# Nanobody variants against a bacterial YCII-related domain

The surface this nanobody covers on its target, a bacterial YCII-related domain-containing protein, is built from strands and the loops and helix ends beside them. It offers a small hydrophobic patch of valine, proline and leucine, along with exposed backbone groups and several polar and charged side chains.

Target sequence: MVHFMLEITYTVPLEQIEPIVAEHRAFLQTGYDQGLLLMAGPQNPRIGGIVIARAASLAAIQAFFANDPYQSANVAEYRFVEFNPVKHQPWLEEWVTGNVE

Starting nanobody: QVQLQESGGGLVQPGSSLRLSCAASGFDFDNTILHWVRQAPGKGPEWVSSIGGRTGRTNYATSVKGRFSISRDNPSKTLYLQMNSLRPEDSAVYYCAALPYQISITIEELLKYRGQGTQVTVSS

Co-folded model of the target and the binder:
Amino acid sequence: MVHFMLEITYTVPLEQIEPIVAEHRAFLQTGYDQGLLLMAGPQNPRIGGIVIARAASLAAIQAFFANDPYQSANVAEYRFVEFNPVKHQPWLEEWVTGNVE
Amino acid sequence: QVQLQESGGGLVQPGSSLRLSCAASGFDFDNTILHWVRQAPGKGPEWVSSIGGRTGRTNYATSVKGRFSISRDNPSKTLYLQMNSLRPEDSAVYYCAALPYQISITIEELLKYRGQGTQVTVSS
């Protein structure tokens, strides 16, 4: 299992993002349901969002995010940063060492 | 020192084309997201188009999609807006804008970091 910090950067005004937010969040919910996502939220200041994710590979998580409404609307750029979560709170052990169910 | 200077506006008839230019200096043009906004008298400001710095990806307001094309020439540090099939409702002052890093893209912020503008008037 490979872990990622996904950086989403908006390329259009927030006024163009707001109508899509609900669809984007519904899309993210499918990721949580599949066990791919741990947490996500807007950056502060709101220049984009951050997602903490895991998948079998970079290709797998890229394929998942290809269905993001933000991608379809072409309103954001995505950067996938792979990392090894070698230090974490004990209550995240299953997320760090577990498998996608 | 950041400088943005729009040009290429004018008085044209409906159905005409115009190409706006924005000469830029004083910032990392090649990696900066660039924008066009417009403001007509008595109306609120309107976002028109954006182009990514790293990706070059483009996006357009629904009112101009299919008629306007944004492009950039990084060697000359110049942003363009090709406006085809112009309509009277496209009449406005057009501004180019570039935001500093870590500033959210909003119409309010774009109006703070813009050039002096170029007037486009579409009239019979």

Numbering runs sequentially along each chain and follows no antibody scheme. All structures and outcomes here are computed, so each verdict reflects a prediction and not a measured affinity.

In the starting model, binder Ile33 (CDR1), Trp47 (framework) and Ile105 (CDR3) gather around the target's Thr11–Pro13 loop, while CDR2 forms hydrogen bonds with target Thr11, Ala73, Asn74 and Glu77. Each candidate is made from and compared with the reference, the best design so far. Its replacements carry forward only if it becomes the new reference.

## 1. Positions 52 and 110

Replacing binder glycine 52 with lysine and leucine 110 with arginine is predicted to weaken binding greatly. In the reference, Gly52 of CDR2 only grazes target Glu77, as Leu110 of CDR3 does target Pro13. The candidate has no reliable bound structure. Long, charged side chains may crowd these sites, but the effects cannot be separated.

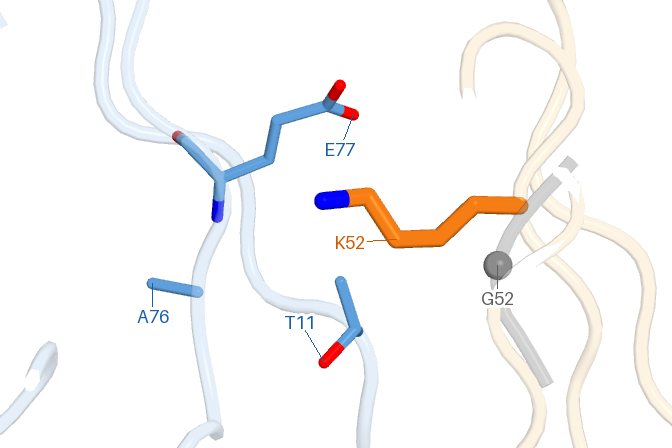
Glycine 52 to lysine, with the old residue in gray, the new in orange, and target Thr11, Ala76 and Glu77 in blue. The close-ups each come from a single predicted structure, whose polar contacts are dashed; only those that persist from model to model count as bonds in the text.

## 2. Positions 53 and 102

With binder glycine 53 to histidine and glutamine 102 to valine, predicted affinity is lower. His53 gains a backbone hydrogen bond to target Glu77, and Val102, like the glutamine, only brushes target Pro45 and Ile47. However, binder Thr55 stops packing against Glu77, and binder Arg54 comes near the like-charged target Arg79. These changes may outweigh the new bond.

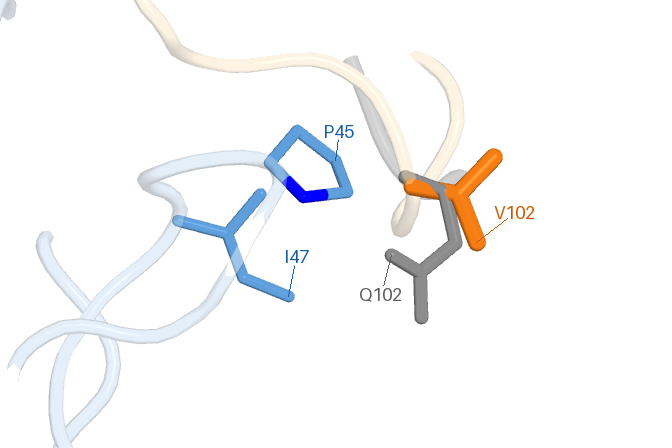
Glutamine 102 to valine, beside target Pro45 and Ile47.

## 3. Positions 102 and 104

The CDR3 replacements glutamine 102 to leucine and serine 104 to glycine are predicted to impair binding severely. No dependable complex emerges. Glycine lacks the hydroxyl with which binder Ser104 bonds to the backbone of target Arg46, and it may also loosen the loop, though Leu102 could share responsibility.

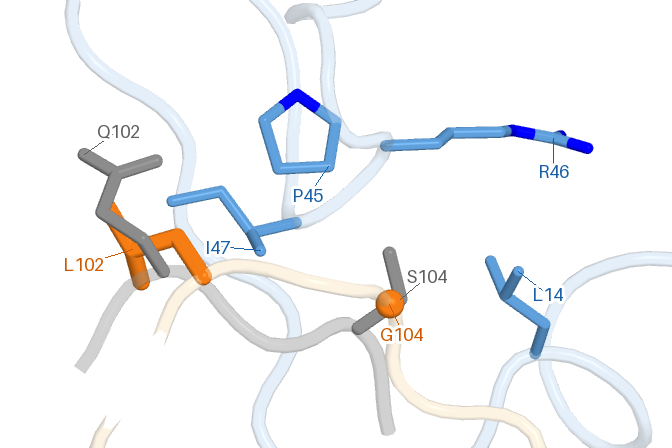
Serine 104 to glycine and glutamine 102 to leucine, with target Leu14, Pro45, Arg46 and Ile47.

## 4. Position 59

Changing binder asparagine 59 to phenylalanine makes predicted affinity much lower. This CDR2 asparagine rests against target Val12 and hydrogen-bonds to the backbone of Ala73 and Asn74. A phenyl ring cannot supply those bonds and needs more room, which probably explains why the candidate cannot be placed with confidence.

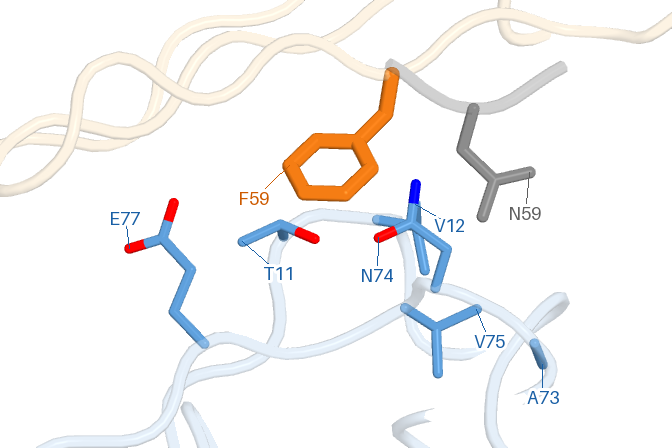
Asparagine 59 to phenylalanine, among target residues including Val12, Ala73 and Asn74.

## 5. Positions 105 and 110

This candidate combines isoleucine 105 to valine with leucine 110 to tryptophan in CDR3, and predicted affinity decreases sharply. Binder Ile105 lies across target Thr11, Val12 and Pro13, its backbone bonded to that of Leu14. Valine would cover less of this patch, while tryptophan adds bulk near Pro13. The modelled arrangement is uncertain, and either replacement could be responsible.

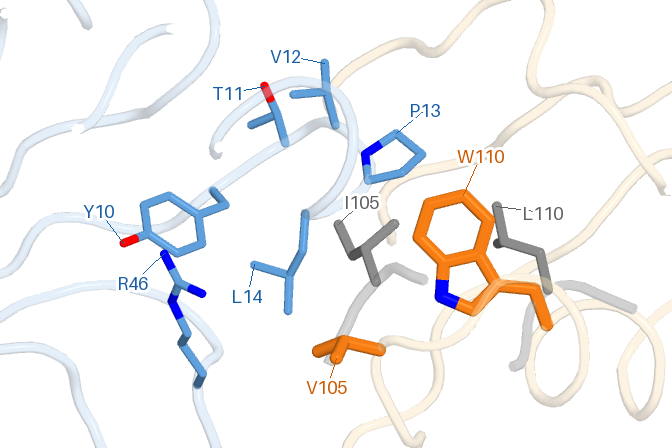
Isoleucine 105 to valine and leucine 110 to tryptophan, laid onto the reference pose near target Tyr10 through Leu14 and Arg46.

## 6. Positions 104 and 105

Together, binder serine 104 to threonine and isoleucine 105 to leucine are predicted to weaken binding. Leu105 keeps the contacts of the isoleucine. Thr104 leans on target Leu14 instead of bonding to the backbone of target Arg46. That lost bond is a plausible cause, although leucine's different branching may also matter.

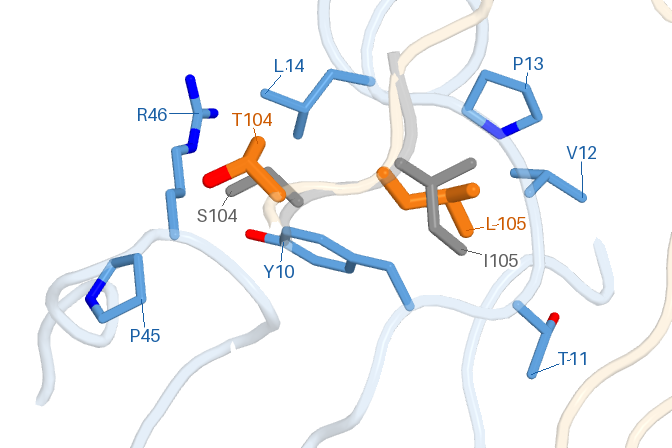
Isoleucine 105 to leucine and serine 104 to threonine, with target Tyr10 through Leu14, Pro45 and Arg46.

## 7. Position 105

For binder isoleucine 105 to methionine alone, predicted affinity decreases. Methionine retains the packing with target Val12 and Pro13 and the backbone bond to Leu14, but loses Thr11. New contact between binder Ile107 and Pro13 does not compensate. A flexible, unbranched chain seems to fit this patch less well.

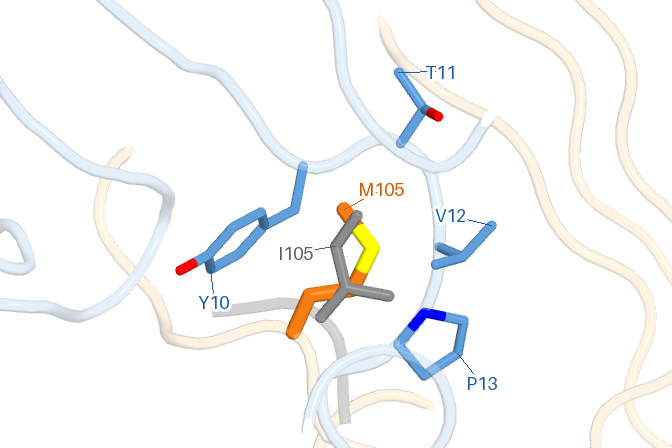
Isoleucine 105 to methionine, beside target Tyr10, Thr11, Val12 and Pro13.

## 8. Positions 54 and 58

Arginine 54 to threonine and threonine 58 to glutamine, both in CDR2, leave predicted affinity about the same. Binder position 54 is only marginally in contact before and after. Position 58 bonds to target Asn74 through its backbone, which glutamine can do equally well. The reference stays as it is.

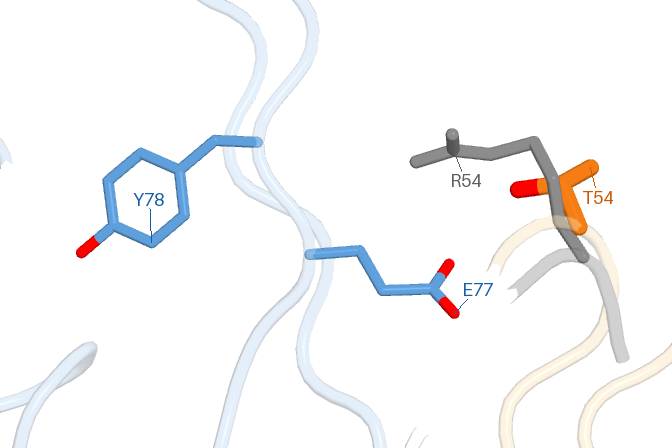
Arginine 54 to threonine, near target Glu77 and Tyr78.

## 9. Position 57

Changing binder arginine 57 to threonine is predicted to improve binding. Threonine still sits against target Asn74, but the arginine's hydrogen bond to that residue disappears, as does the one from the backbone of binder Thr58. The contacts do not explain the gain, though a short side chain may cost less to immobilize. This candidate becomes the reference.

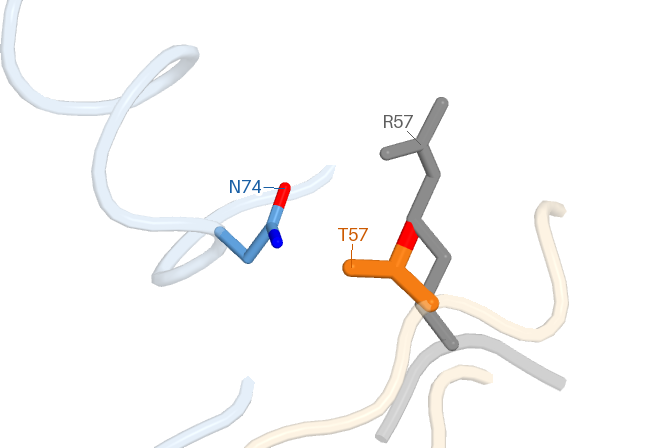
Arginine 57 to threonine, next to target Asn74.

## 10. Positions 53 and 105

With binder glycine 53 to serine and isoleucine 105 to phenylalanine, predicted affinity is far lower. Ser53 keeps the backbone bond that Gly53 makes to target Glu77 in the current reference. Phe105 loses contact with target Thr11, while binder Thr106 and Ile107 pick up contacts around target Pro13 and Glu15. The ring may be pushing CDR3 into a less favorable position.

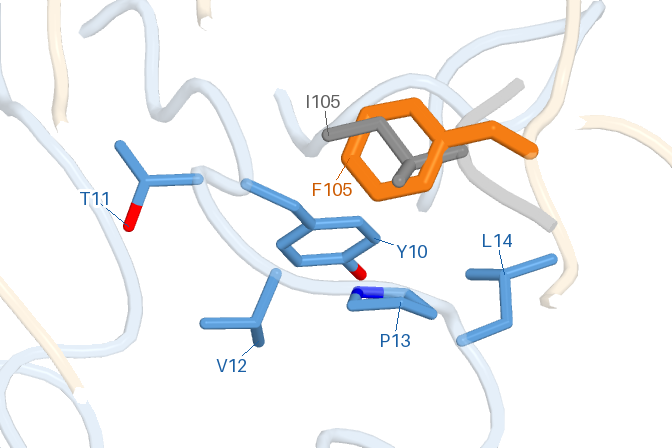
Isoleucine 105 to phenylalanine, along target Tyr10 through Leu14.

## 11. Position 110

On its own, binder leucine 110 to phenylalanine is predicted to impair binding greatly. The candidate yields no trustworthy pose, which leucine's faint contact with target Pro13 hardly explains. Since the arginine and tryptophan candidates also fare badly, Leu110 may help shape CDR3 in a space that excludes larger residues.

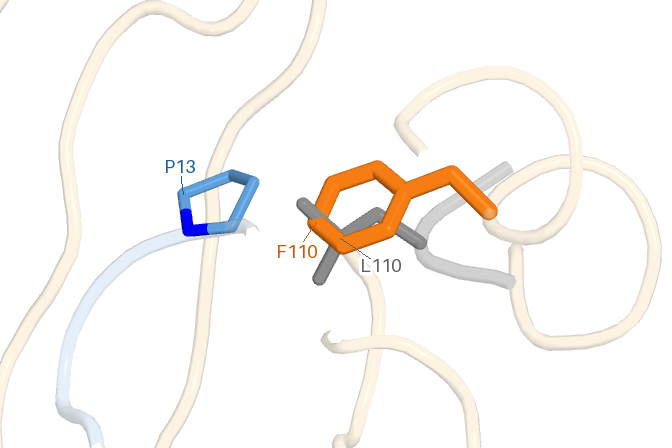
Leucine 110 to phenylalanine, near target Pro13.

## 12. Positions 33 and 50

Pairing binder isoleucine 33 to serine with serine 50 to leucine makes predicted affinity decrease steeply. Ser33 no longer holds contact with target Thr11, and Leu50 trades a hydrogen bond to that residue's backbone for packing. Binder Thr57 and Asn59 gain hydrogen bonds, but binder residues 53 to 55 lose their backbone bonds to target Glu77, suggesting that CDR2 has shifted.

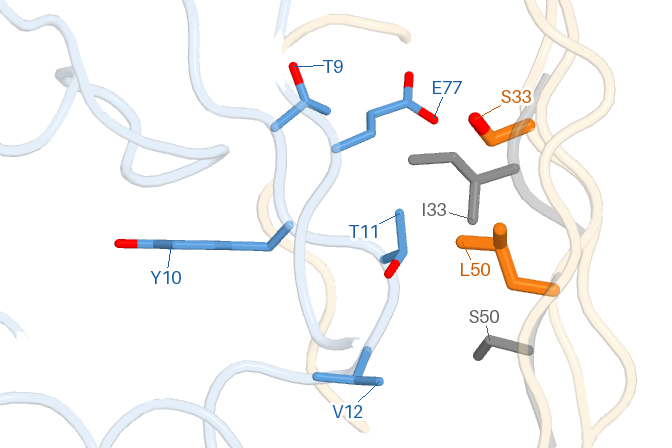
Serine 50 to leucine and isoleucine 33 to serine, with target Thr9 through Val12 and Glu77.

## 13. Positions 53 and 107

Binder glycine 53 to tyrosine and isoleucine 107 to lysine are together predicted to strengthen binding. Tyr53 preserves the backbone bond to target Glu77, and Lys107 turns a glancing contact with target Glu15 into a salt bridge. Binder Arg54 gains a salt bridge with target Glu7, and the backbones of binder Gly56 and Thr57 now bond to Glu77, although Thr55 loses its packing there.

A better-seated CDR2 may account for the result, but neither replacement is tested alone. Both join Thr57 in the new reference.

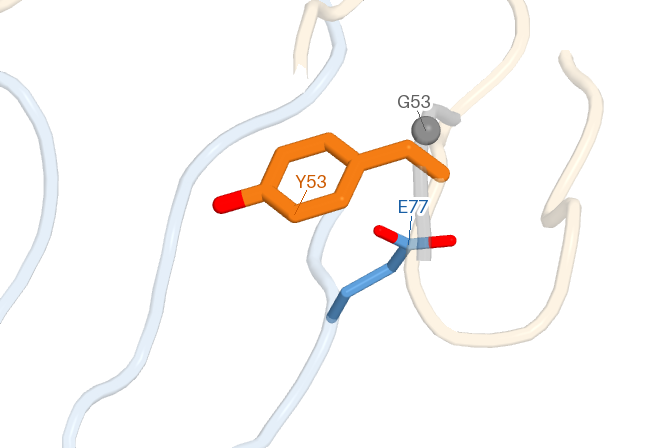
Glycine 53 to tyrosine, beside target Glu77.

## 14. Position 105

When binder isoleucine 105 to phenylalanine is the only replacement, predicted affinity is much lower. The isoleucine's fit over target Thr11, Val12 and Pro13 gives way to a complex too uncertain to interpret. The ring is probably too bulky, and it could also account for the outcome of candidate 10.

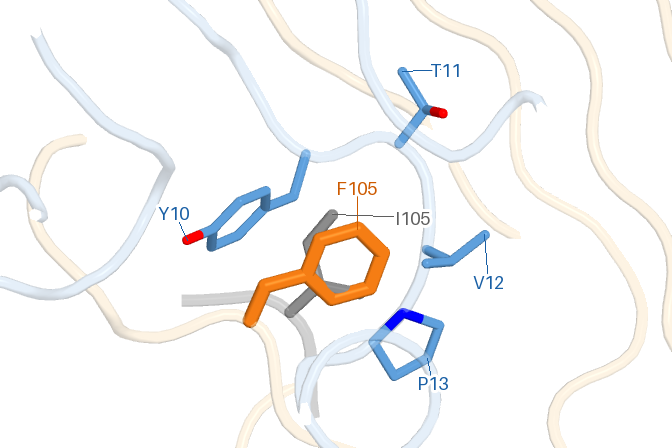
Isoleucine 105 to phenylalanine, with target Tyr10 through Pro13.

## 15. Positions 52 and 59

In CDR2, glycine 52 to histidine plus asparagine 59 to glutamate is predicted to weaken binding severely. No convincing pose is found. Histidine adds bulk close to target Thr11 and Glu77, and charged glutamate cannot donate hydrogen bonds to the backbone of target Ala73 and Asn74 as asparagine can. Either might disrupt the interface.

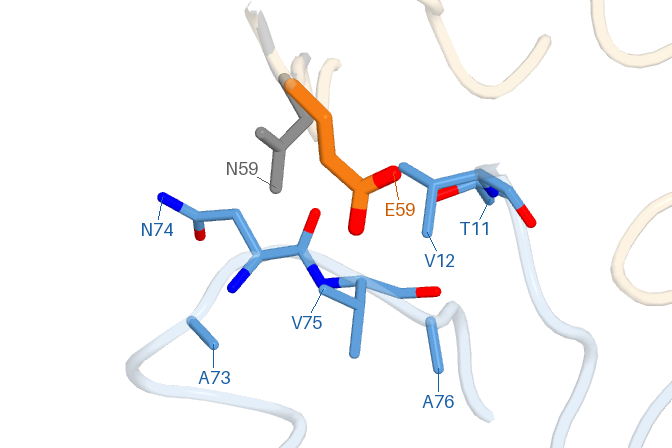
Asparagine 59 to glutamate, laid onto the reference pose near target Thr11, Val12 and Ala73 through Ala76.

## 16. Positions 105 and 107

After the binder replacements isoleucine 105 to arginine and lysine 107 to isoleucine, predicted affinity decreases greatly. Arg105 keeps the backbone bond to target Leu14 but none of the packing over Thr11–Pro13. Ile107 exchanges the salt bridge for packing with target Pro13 and Glu15 and a backbone bond to Glu15, while binder Ser50 and Leu110 also gain packing. Placing a charge on the hydrophobic patch is the likelier cause.

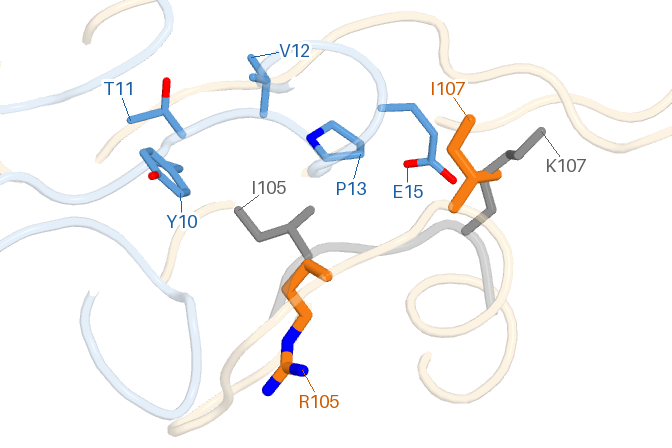
Isoleucine 105 to arginine and lysine 107 to isoleucine, with target Tyr10 through Pro13 and Glu15.

## 17. Positions 101 and 107

With tyrosine 101 to proline and lysine 107 to isoleucine in CDR3, predicted affinity is higher. Binder position 101 has no persistent target contact in either form, and Ile107 gives up the salt bridge to target Glu15 with nothing stable in its place. The contacts therefore offer no explanation. Proline might stiffen the loop in a useful shape, but its effect is not isolated. This candidate becomes the reference.

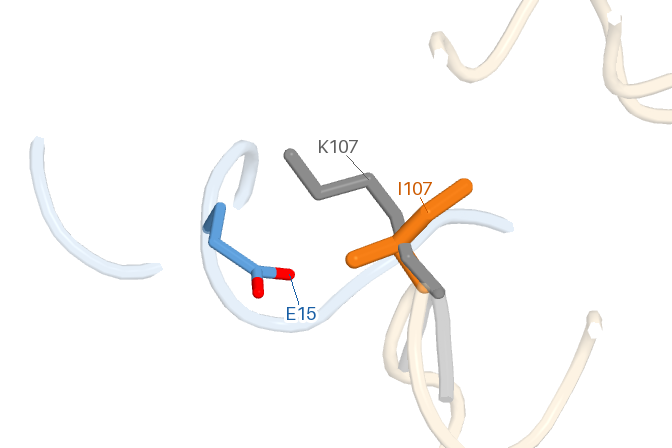
Lysine 107 to isoleucine, near target Glu15.

## The resulting design

Candidate 17 is the best overall, with a confidently modelled interface and much higher predicted affinity than the start. It carries glycine 53 to tyrosine, arginine 57 to threonine and tyrosine 101 to proline, with position 107 back at isoleucine.

Final nanobody: QVQLQESGGGLVQPGSSLRLSCAASGFDFDNTILHWVRQAPGKGPEWVSSIGYRTGTTNYATSVKGRFSISRDNPSKTLYLQMNSLRPEDSAVYYCAALPPQISITIEELLKYRGQGTQVTVSS

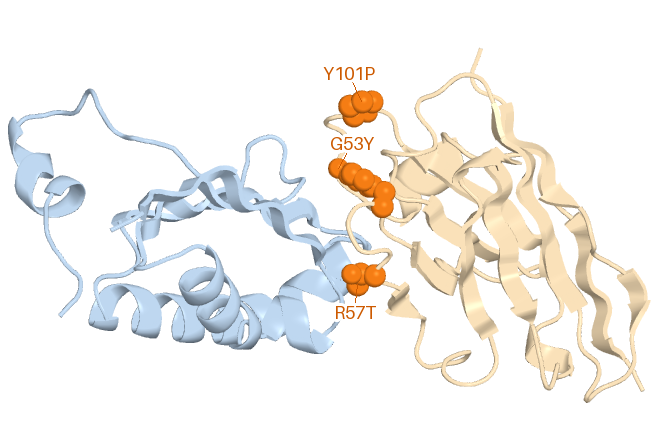
The whole final complex, with the target in pale blue, the binder in pale orange and the side chains that differ from the start as orange spheres.

## What this target wants from a binder

The predictions favor hydrophobic cover for the target's Thr11–Pro13 loop, supplied by binder Ile33, Trp47 and Ile105. Shape appears to matter at 105, where isoleucine outperforms methionine and, by a wide margin, phenylalanine. Candidates carrying valine, leucine or arginine there also fall behind, though each has a second replacement.

Around that patch, the models favor small polar side chains that bond to target backbone: binder Ser50 to Thr11, Asn59 to Ala73 and Asn74, and Ser104 to Arg46. Target Glu77 is held largely by the backbone of binder residues 53 to 57, with threonine preferred to arginine at 57.

The predictions argue against larger residues at binder position 110, an aromatic ring at 59 and, less certainly, bulk at Gly52. A salt bridge to target Glu15 appears dispensable, and added peripheral contacts do not rescue predicted affinity in candidates that lose the central packing.